Designing a minibinder against a DUF4258 domain-containing protein from Pseudomonadota

Target sequence: MSNIVALDLTCANAKQLIAEIAKDSARVFYTTHAEKRMKERKITRSQVQRCLLHGKITEGPYRDIHGKWCLTLETFSAGEPVAVVAALDKDSDGSMIIIITSY

Starting binder: MDLMKVFGLSDSDAERYLRVLRALKDFVEKNGVRTGEELARAMAAFVLEADMPSEDMDVAIAVERKLRRSSPEVKEAFLEEVLRVERQ

Predicted structure:
Amino acid sequence: MSNIVALDLTCANAKQLIAEIAKDSARVFYTTHAEKRMKERKITRSQVQRCLLHGKITEGPYRDIHGKWCLTLETFSAGEPVAVVAALDKDSDGSMIIIITSY
Amino acid sequence: MDLMKVFGLSDSDAERYLRVLRALKDFVEKNGVRTGEELARAMAAFVLEADMPSEDMDVAIAVERKLRRSSPEVKEAFLEEVLRVERQ
């Protein structure tokens, strides 16, 4: 079977890719909605980054109509239940993660 | 069919839901979405691109999550509802 899945993500591949991108916090971008909800819910960027690095995928990965990969990660550690809804994209500087919301 | 219930929305979400439907109608027309399956796949892009108040975004995200896992019949019914909604 050819690996057309090199363009399709599994949960394991997606976790690895997200963790690699998220090592550089400058490649993690926040929508206006995400920033507002994080402020209201007292969720820090450090908590989001930890979720990207160590969280479990609970939704997706799936593609939108523009080909962007979308997913939700969650982390459950004592006192830190955080969910992150994210999309993968690229800009002129490389791969990026867009945070749509967190809760 | 009560689509708000399918999406886990309460009666208190009704006005937010209508605003989401109106925004989706514009999005569907702009992107040439023609089937319920296409709309279900487009919802993630809609959520990423939409510029709406955050309470409306919460509703749009809830719809995206439920619609993606819904039957073809629900997806088509939702597209019909989007196309049917009246602009204000």

All the structures and binding effects described here are predicted by computation, and none is measured.

1. We begin with aspartate in place of the binder's Phe27, methionine in place of Ala42, asparagine in place of Val47 and valine in place of Ile61. Phe27 and Ala42 rest against the target's Ile65, Val47 grazes its Ile100, and Ile61 meets its Thr101. When these mutations are modeled, the complex is essentially unaffected, so the starting design remains the parent. Asp27 loses contact and Val61 loosens, but Met42 still reaches Ile65, suggesting room there for a flexible side chain.

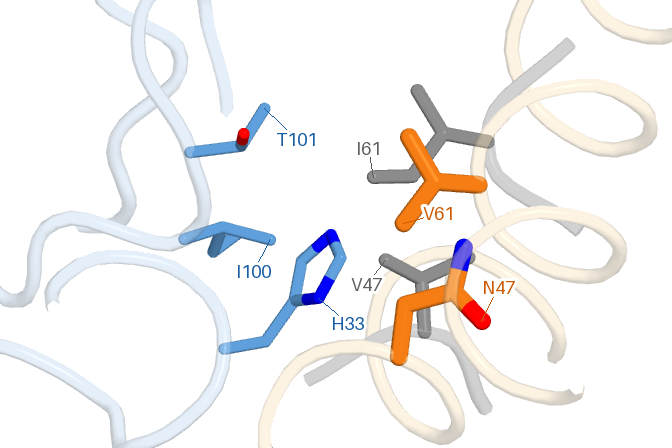
Valine at 61 and asparagine at 47 near the target's His33, Ile100 and Thr101, with old side chains gray, new ones orange and target residues blue. The close-ups each come from a single predicted structure, whose polar contacts are dashed; some don't hold up in repeat predictions, and the text doesn't count them.

2. Next comes alanine in place of Arg41, whose backbone hydrogen-bonds to that of the target's Ile65, and valine in place of Ala50, a loop residue without steady contact. This mutant's affinity is estimated to be far higher than the parent's, and it becomes the new parent. Ala41 keeps the backbone bond and nestles against the target's Asp64 and Ile65. The binder's Asn31 gains a hydrogen bond to His66, and its Glu49 pairs with Lys68, despite nearing the like-charged Asp64. A smaller side chain may let helix 3 sit closer, though Val50 could contribute indirectly.

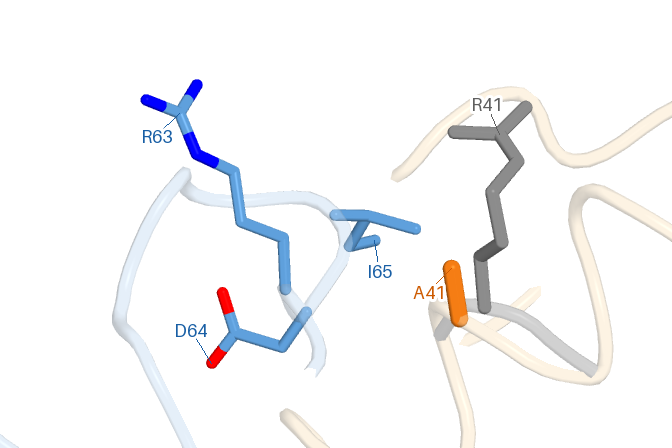
Alanine at 41 beside the target's Arg63, Asp64 and Ile65.

3. Now we put leucine in place of Ala42, against the target's Ile65, and alanine in place of Arg69, which forms a salt bridge with its Glu59. These mutations should make binding far weaker. No reliable pose emerges. Since methionine was accommodated at 42, the lost charge pair or leucine's branching seems likelier than size alone.

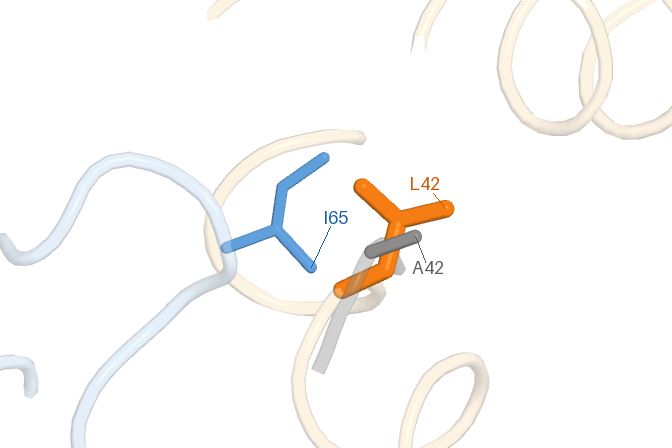
Leucine at 42 beside the target's Ile65.

4. This mutant has proline in place of Ala44, alanine in place of Val47, leucine in place of Ser54 and valine in place of Ile61. Ala44 touches the target's Tyr62 and Asp64, Ser54 hydrogen-bonds to His33 and Arg37, and the others meet Ile100 and Thr101. Predicted affinity falls sharply, and the binder's placement becomes uncertain. Proline may distort helix 3, and leucine lacks serine's hydroxyl.

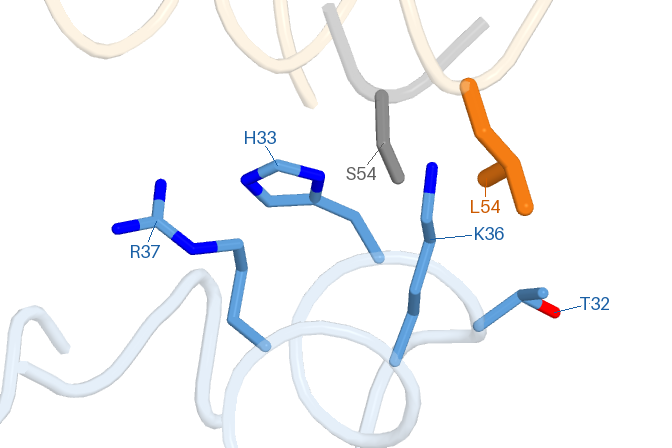
Leucine at 54 with the target's Thr32, His33, Lys36 and Arg37.

5. In helix 4 we try glutamine in place of Glu55, tyrosine in place of Met57, tryptophan in place of Glu64 and phenylalanine in place of Arg68. The first two touch the target's Arg37 (faintly) and His33; the last two hydrogen-bond to its Tyr62, with Arg68 also pairing with Glu59. The modeled complex is strongly destabilized, with no dependable pose. Three aromatic rings probably suit this polar surface poorly.

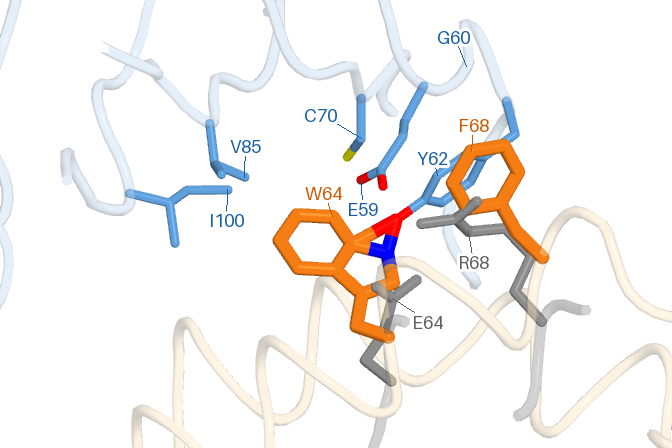
Tryptophan at 64 and phenylalanine at 68 near the target's Glu59, Tyr62 and Cys70.

6. Here leucine goes in place of Ala45, which lies against the target's Asp64, and lysine in place of Arg65, which hydrogen-bonds to its Tyr103. Affinity is estimated to be far below the parent's, and the model cannot settle on a pose. Leucine may crowd the target's loop, or lysine may miss the tyrosine.

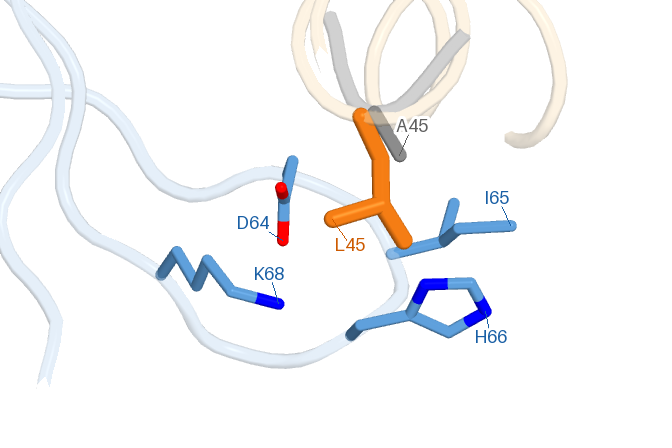
Leucine at 45, laid onto the parent's pose, by the target's Asp64, Ile65 and His66.

7. Take arginine in place of Lys25, valine in place of Leu39, glutamate in place of Asp51 and aspartate in place of Glu55. Only Glu55 reaches the target, just brushing Arg37. These mutations should make binding tighter, and all four pass into the new parent. Asp55 forms a salt bridge with Arg37, while Glu51 grazes the target's Thr32. The shorter acid plausibly positions its charge better, although its effect is not isolated.

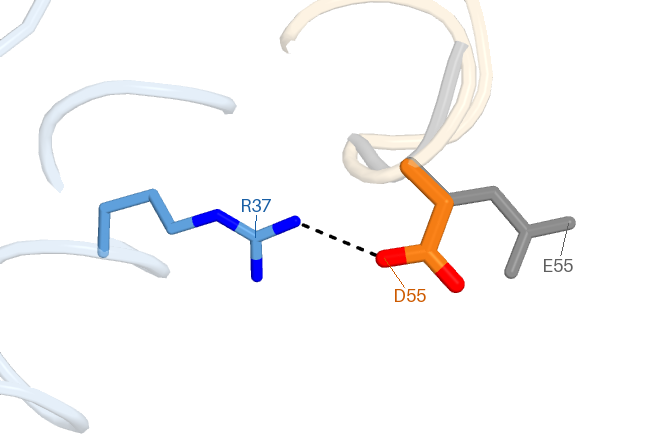
Aspartate at 55 with the target's Arg37.

8. We now have asparagine in place of Asp58, another partner of the target's Arg37, and lysine in place of Arg65, by its Tyr103. Predicted affinity drops steeply, leaving no trustworthy pose. Asparagine cannot form the salt bridge, but lysine at 65, shared with mutant 6, is also suspect.

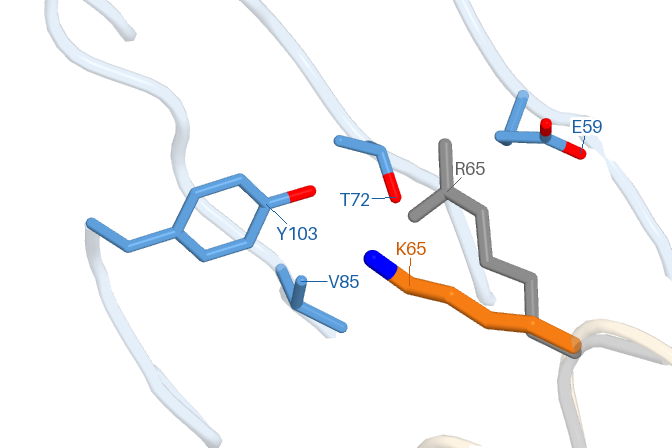
Lysine at 65, laid onto the parent's pose, near the target's Glu59 and Tyr103.

9. The next mutant carries lysine in place of Ala41, glycine in place of Ala42, leucine in place of Ser54 and valine in place of Glu64. Both alanines touch the target's Ile65, while Ser54 bonds to His33 and Glu64 to Tyr62. In the model, the complex is greatly destabilized and its geometry unresolved. Two side-chain hydrogen bonds become impossible, and glycine may loosen the helix.

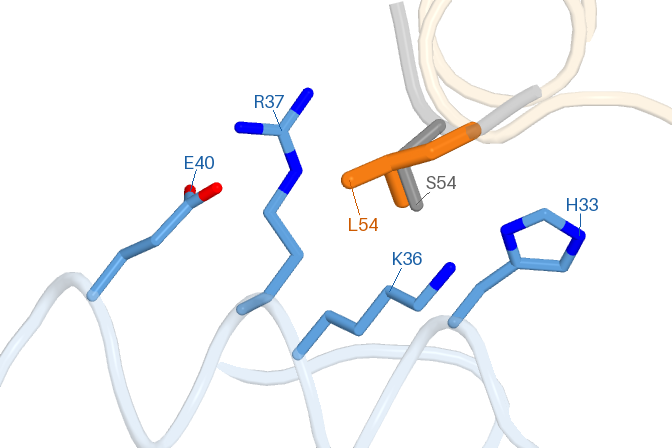
Leucine at 54 among the target's His33, Lys36, Arg37 and Glu40.

10. Consider lysine in place of Ala41, isoleucine in place of Glu51, arginine in place of Glu64 and phenylalanine in place of Arg69. The old residues meet the target's Ile65, Thr32, Tyr62 and Glu59, respectively. Estimated affinity is much lower than the parent's, without a credible pose. Losing the Glu59 pairing and reversing a neighboring charge may both matter.

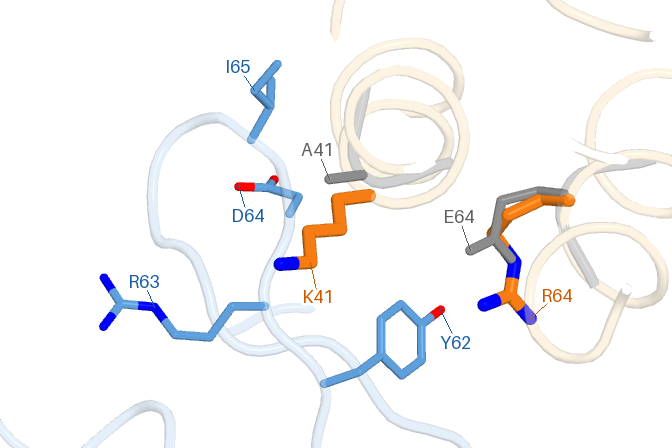
Arginine at 64 and lysine at 41, laid onto the parent's pose, along the target's Tyr62 to Ile65.

11. We put glutamine in place of both Glu49 and Ser54, leucine in place of Met57 and valine in place of Arg68. Glu49 engages the target's His66 and Lys68, Ser54 and Met57 its His33, and Arg68 its Glu59 and Tyr62. Binding should be far weaker. The pose is undetermined, perhaps because two salt bridges go at once.

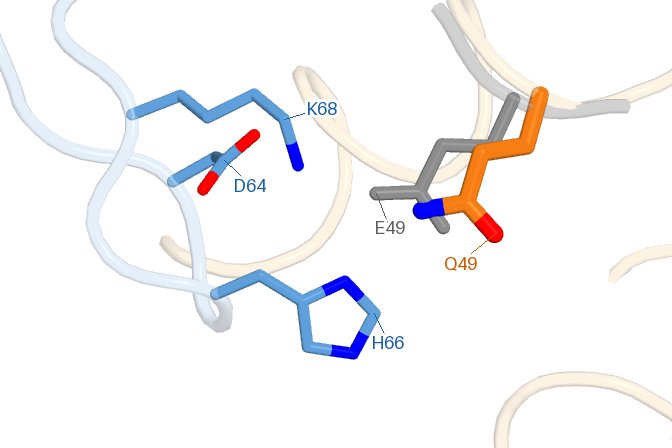
Glutamine at 49, laid onto the parent's pose, with the target's Asp64, His66 and Lys68.

12. Now histidine goes in place of Ala45, asparagine in place of both Asp58 and Arg69, and glutamine in place of Arg65. Ala45 touches the target's Asp64, Asp58 its Arg37, Arg69 its Glu59, and Arg65 its Tyr103. Computed affinity falls a long way, and no clear pose survives. Neutral amides are presumably poor substitutes for charged partners.

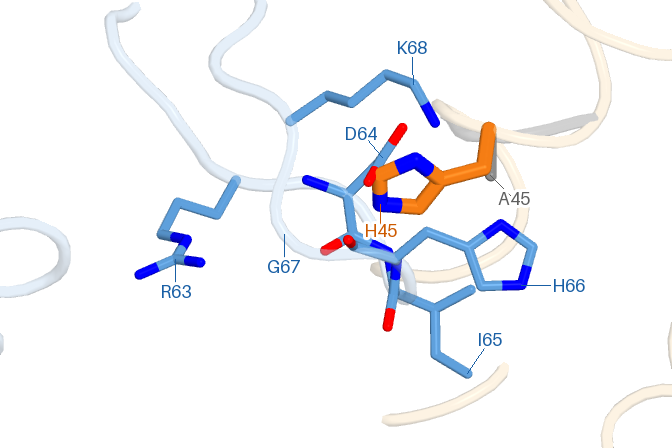
Histidine at 45, laid onto the parent's pose, beside the target's Arg63 to Lys68.

13. This mutant has arginine in place of Ala41, phenylalanine in place of Ala42, tyrosine in place of Ser54 and leucine in place of Asp58. The alanines adjoin the target's Ile65, and the other two engage its Arg37. The modeled complex is severely destabilized, with no convincing arrangement. The starting design docked with Arg41, so the two rings or the missing acid seem likelier causes.

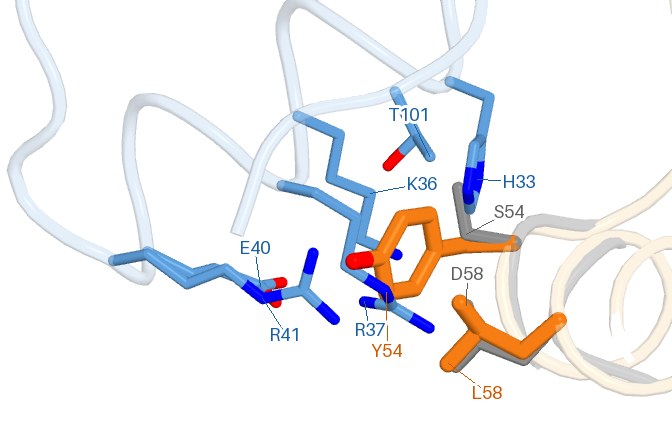
Tyrosine at 54 and leucine at 58, laid onto the parent's pose, near the target's His33, Lys36 and Arg37.

14. Next are leucine in place of Phe27, asparagine in place of Glu38, serine in place of Ala42 and methionine in place of Arg65. The first two skim the target's His66 and Ile65, Ala42 rests on Ile65, and Arg65 bonds to Tyr103. Affinity is estimated to be far lower, and the pose is unreliable. Losing Arg65 is again a plausible cause.

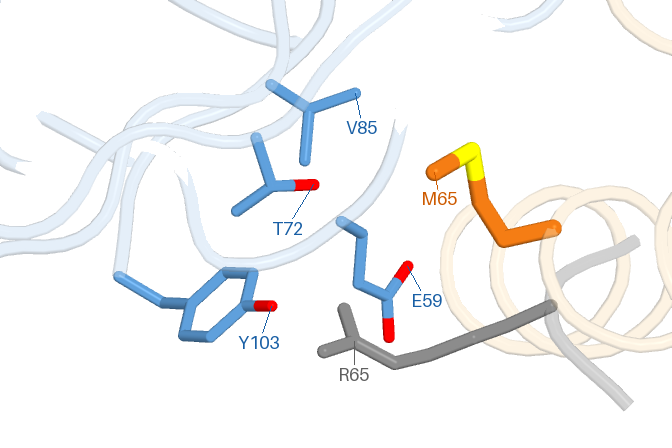
Methionine at 65 near the target's Glu59, Thr72, Val85 and Tyr103.

15. We try isoleucine in place of Ala23, histidine in place of Asn31, glutamate in place of Asp55 and tryptophan in place of Met57. Ala23 has no steady contact, while the others meet the target's His66, Arg37 and His33, respectively. This should make binding much weaker, and no firm pose is found. Earlier parents docked with Glu55, so tryptophan's bulk or the other mutations probably contribute.

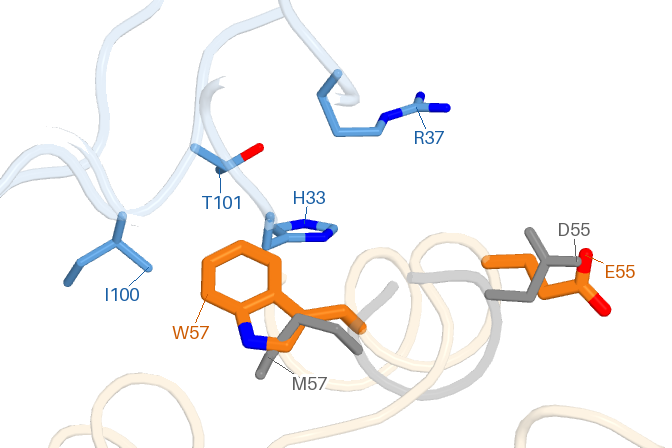
Tryptophan at 57 and glutamate at 55 near the target's His33 and Arg37.

16. Here we have tryptophan in place of Phe27 and lysine in place of Glu51, which lightly touch the target's His66 and Thr32. Predicted affinity falls sharply. Trp27 packs against His66, but Lys51 loses contact, and the binder's Ala41 and Ala44 leave the target's Asp64 and Tyr62. The larger ring may shift helix 3, or lysine may be unwelcome near the target's basic helix.

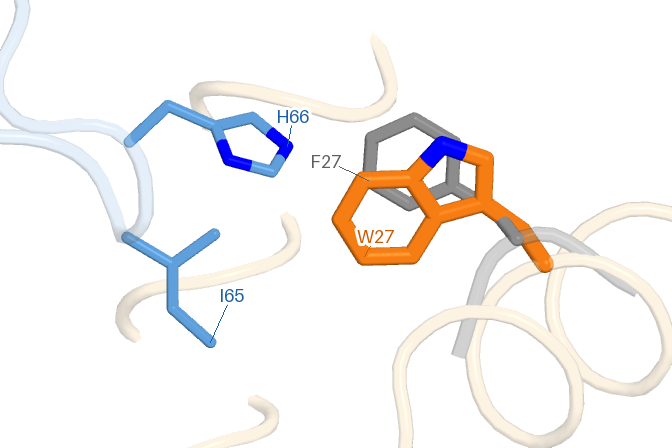
Tryptophan at 27 with the target's Ile65 and His66.

17. Take proline in place of Ala45, against the target's Asp64, and glycine in place of Ser54, against its His33, Lys36 and Arg37. When this pair is modeled, the complex is heavily destabilized and has no well-defined pose. Both residues tend to disrupt helices, which could unsettle two contact patches together.

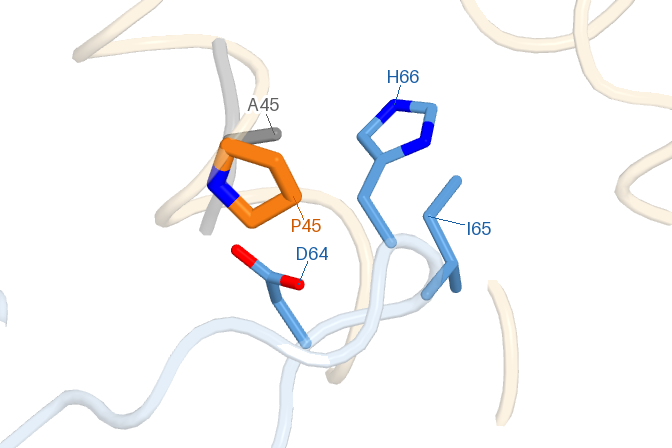
Proline at 45 beside the target's Asp64, Ile65 and His66.

18. Now comes arginine in place of Ala44, leucine in place of Met57, methionine in place of Glu64 and lysine in place of Arg69. Ala44 and Glu64 touch the target's Tyr62, Met57 its His33, and Arg69 its Glu59. Affinity is estimated to be lower than the parent's. Arg44 forms a salt bridge with the target's Asp64 and bonds to the backbone of Trp69 and Leu88, while Leu57 and Lys69 keep their partners. However, Met64 trades Tyr62 for Cys70, and the binder's Asn31, Ala45 and Leu48 each lose a contact, which may outweigh the gains.

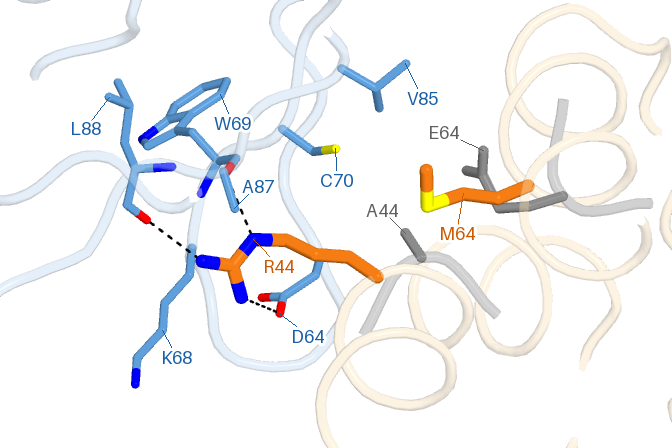
Arginine at 44 and methionine at 64 near the target's Asp64, Trp69, Cys70 and Leu88.

The best design is mutant 7, which carries forward both mutations of mutant 2 and is predicted to bind far better than the starting design.

Final binder: MDLMKVFGLSDSDAERYLRVLRALRDFVEKNGVRTGEEVAAAMAAFVLEVEMPSDDMDVAIAVERKLRRSSPEVKEAFLEEVLRVERQ

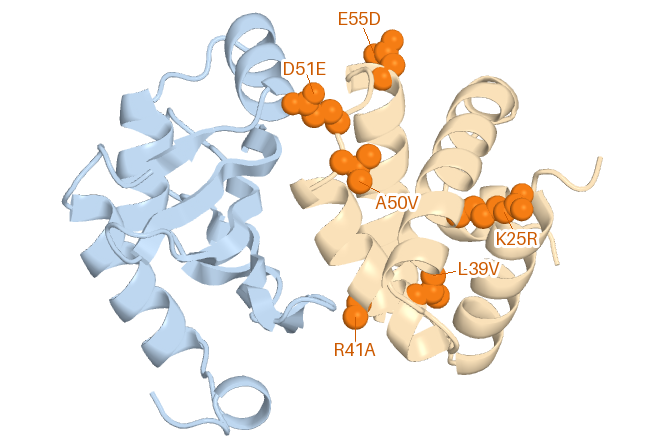
The final complex, with the target pale blue, the binder pale orange and the changed side chains as orange spheres.

What does this target want? Along the binder's helix 3, the predictions favor alanines at 41, 42, 44 and 45, lying close against the target's Tyr62, Asp64 and Ile65. Leu48 supplies a hydrophobic contact with the target's Ala87, Ile98 and Ile100, while Asn31 and Glu49 hydrogen-bond to its His66 and Glu49 pairs with its Lys68.

Along helix 4, they favor complementary polar groups: serine at 54 for the target's His33, aspartates at 55 and 58 for Arg37, glutamate at 64 for Tyr62, arginine at 65 for Tyr103, and positive charges at 68 and 69 for Glu59. The binder's Met57 and Ile61 add nonpolar packing.

The predictions disfavor neutralizing those charges, putting proline or glycine in the contact helices, and adding large rings at the interface, though each lesson rests on mutations made in combination.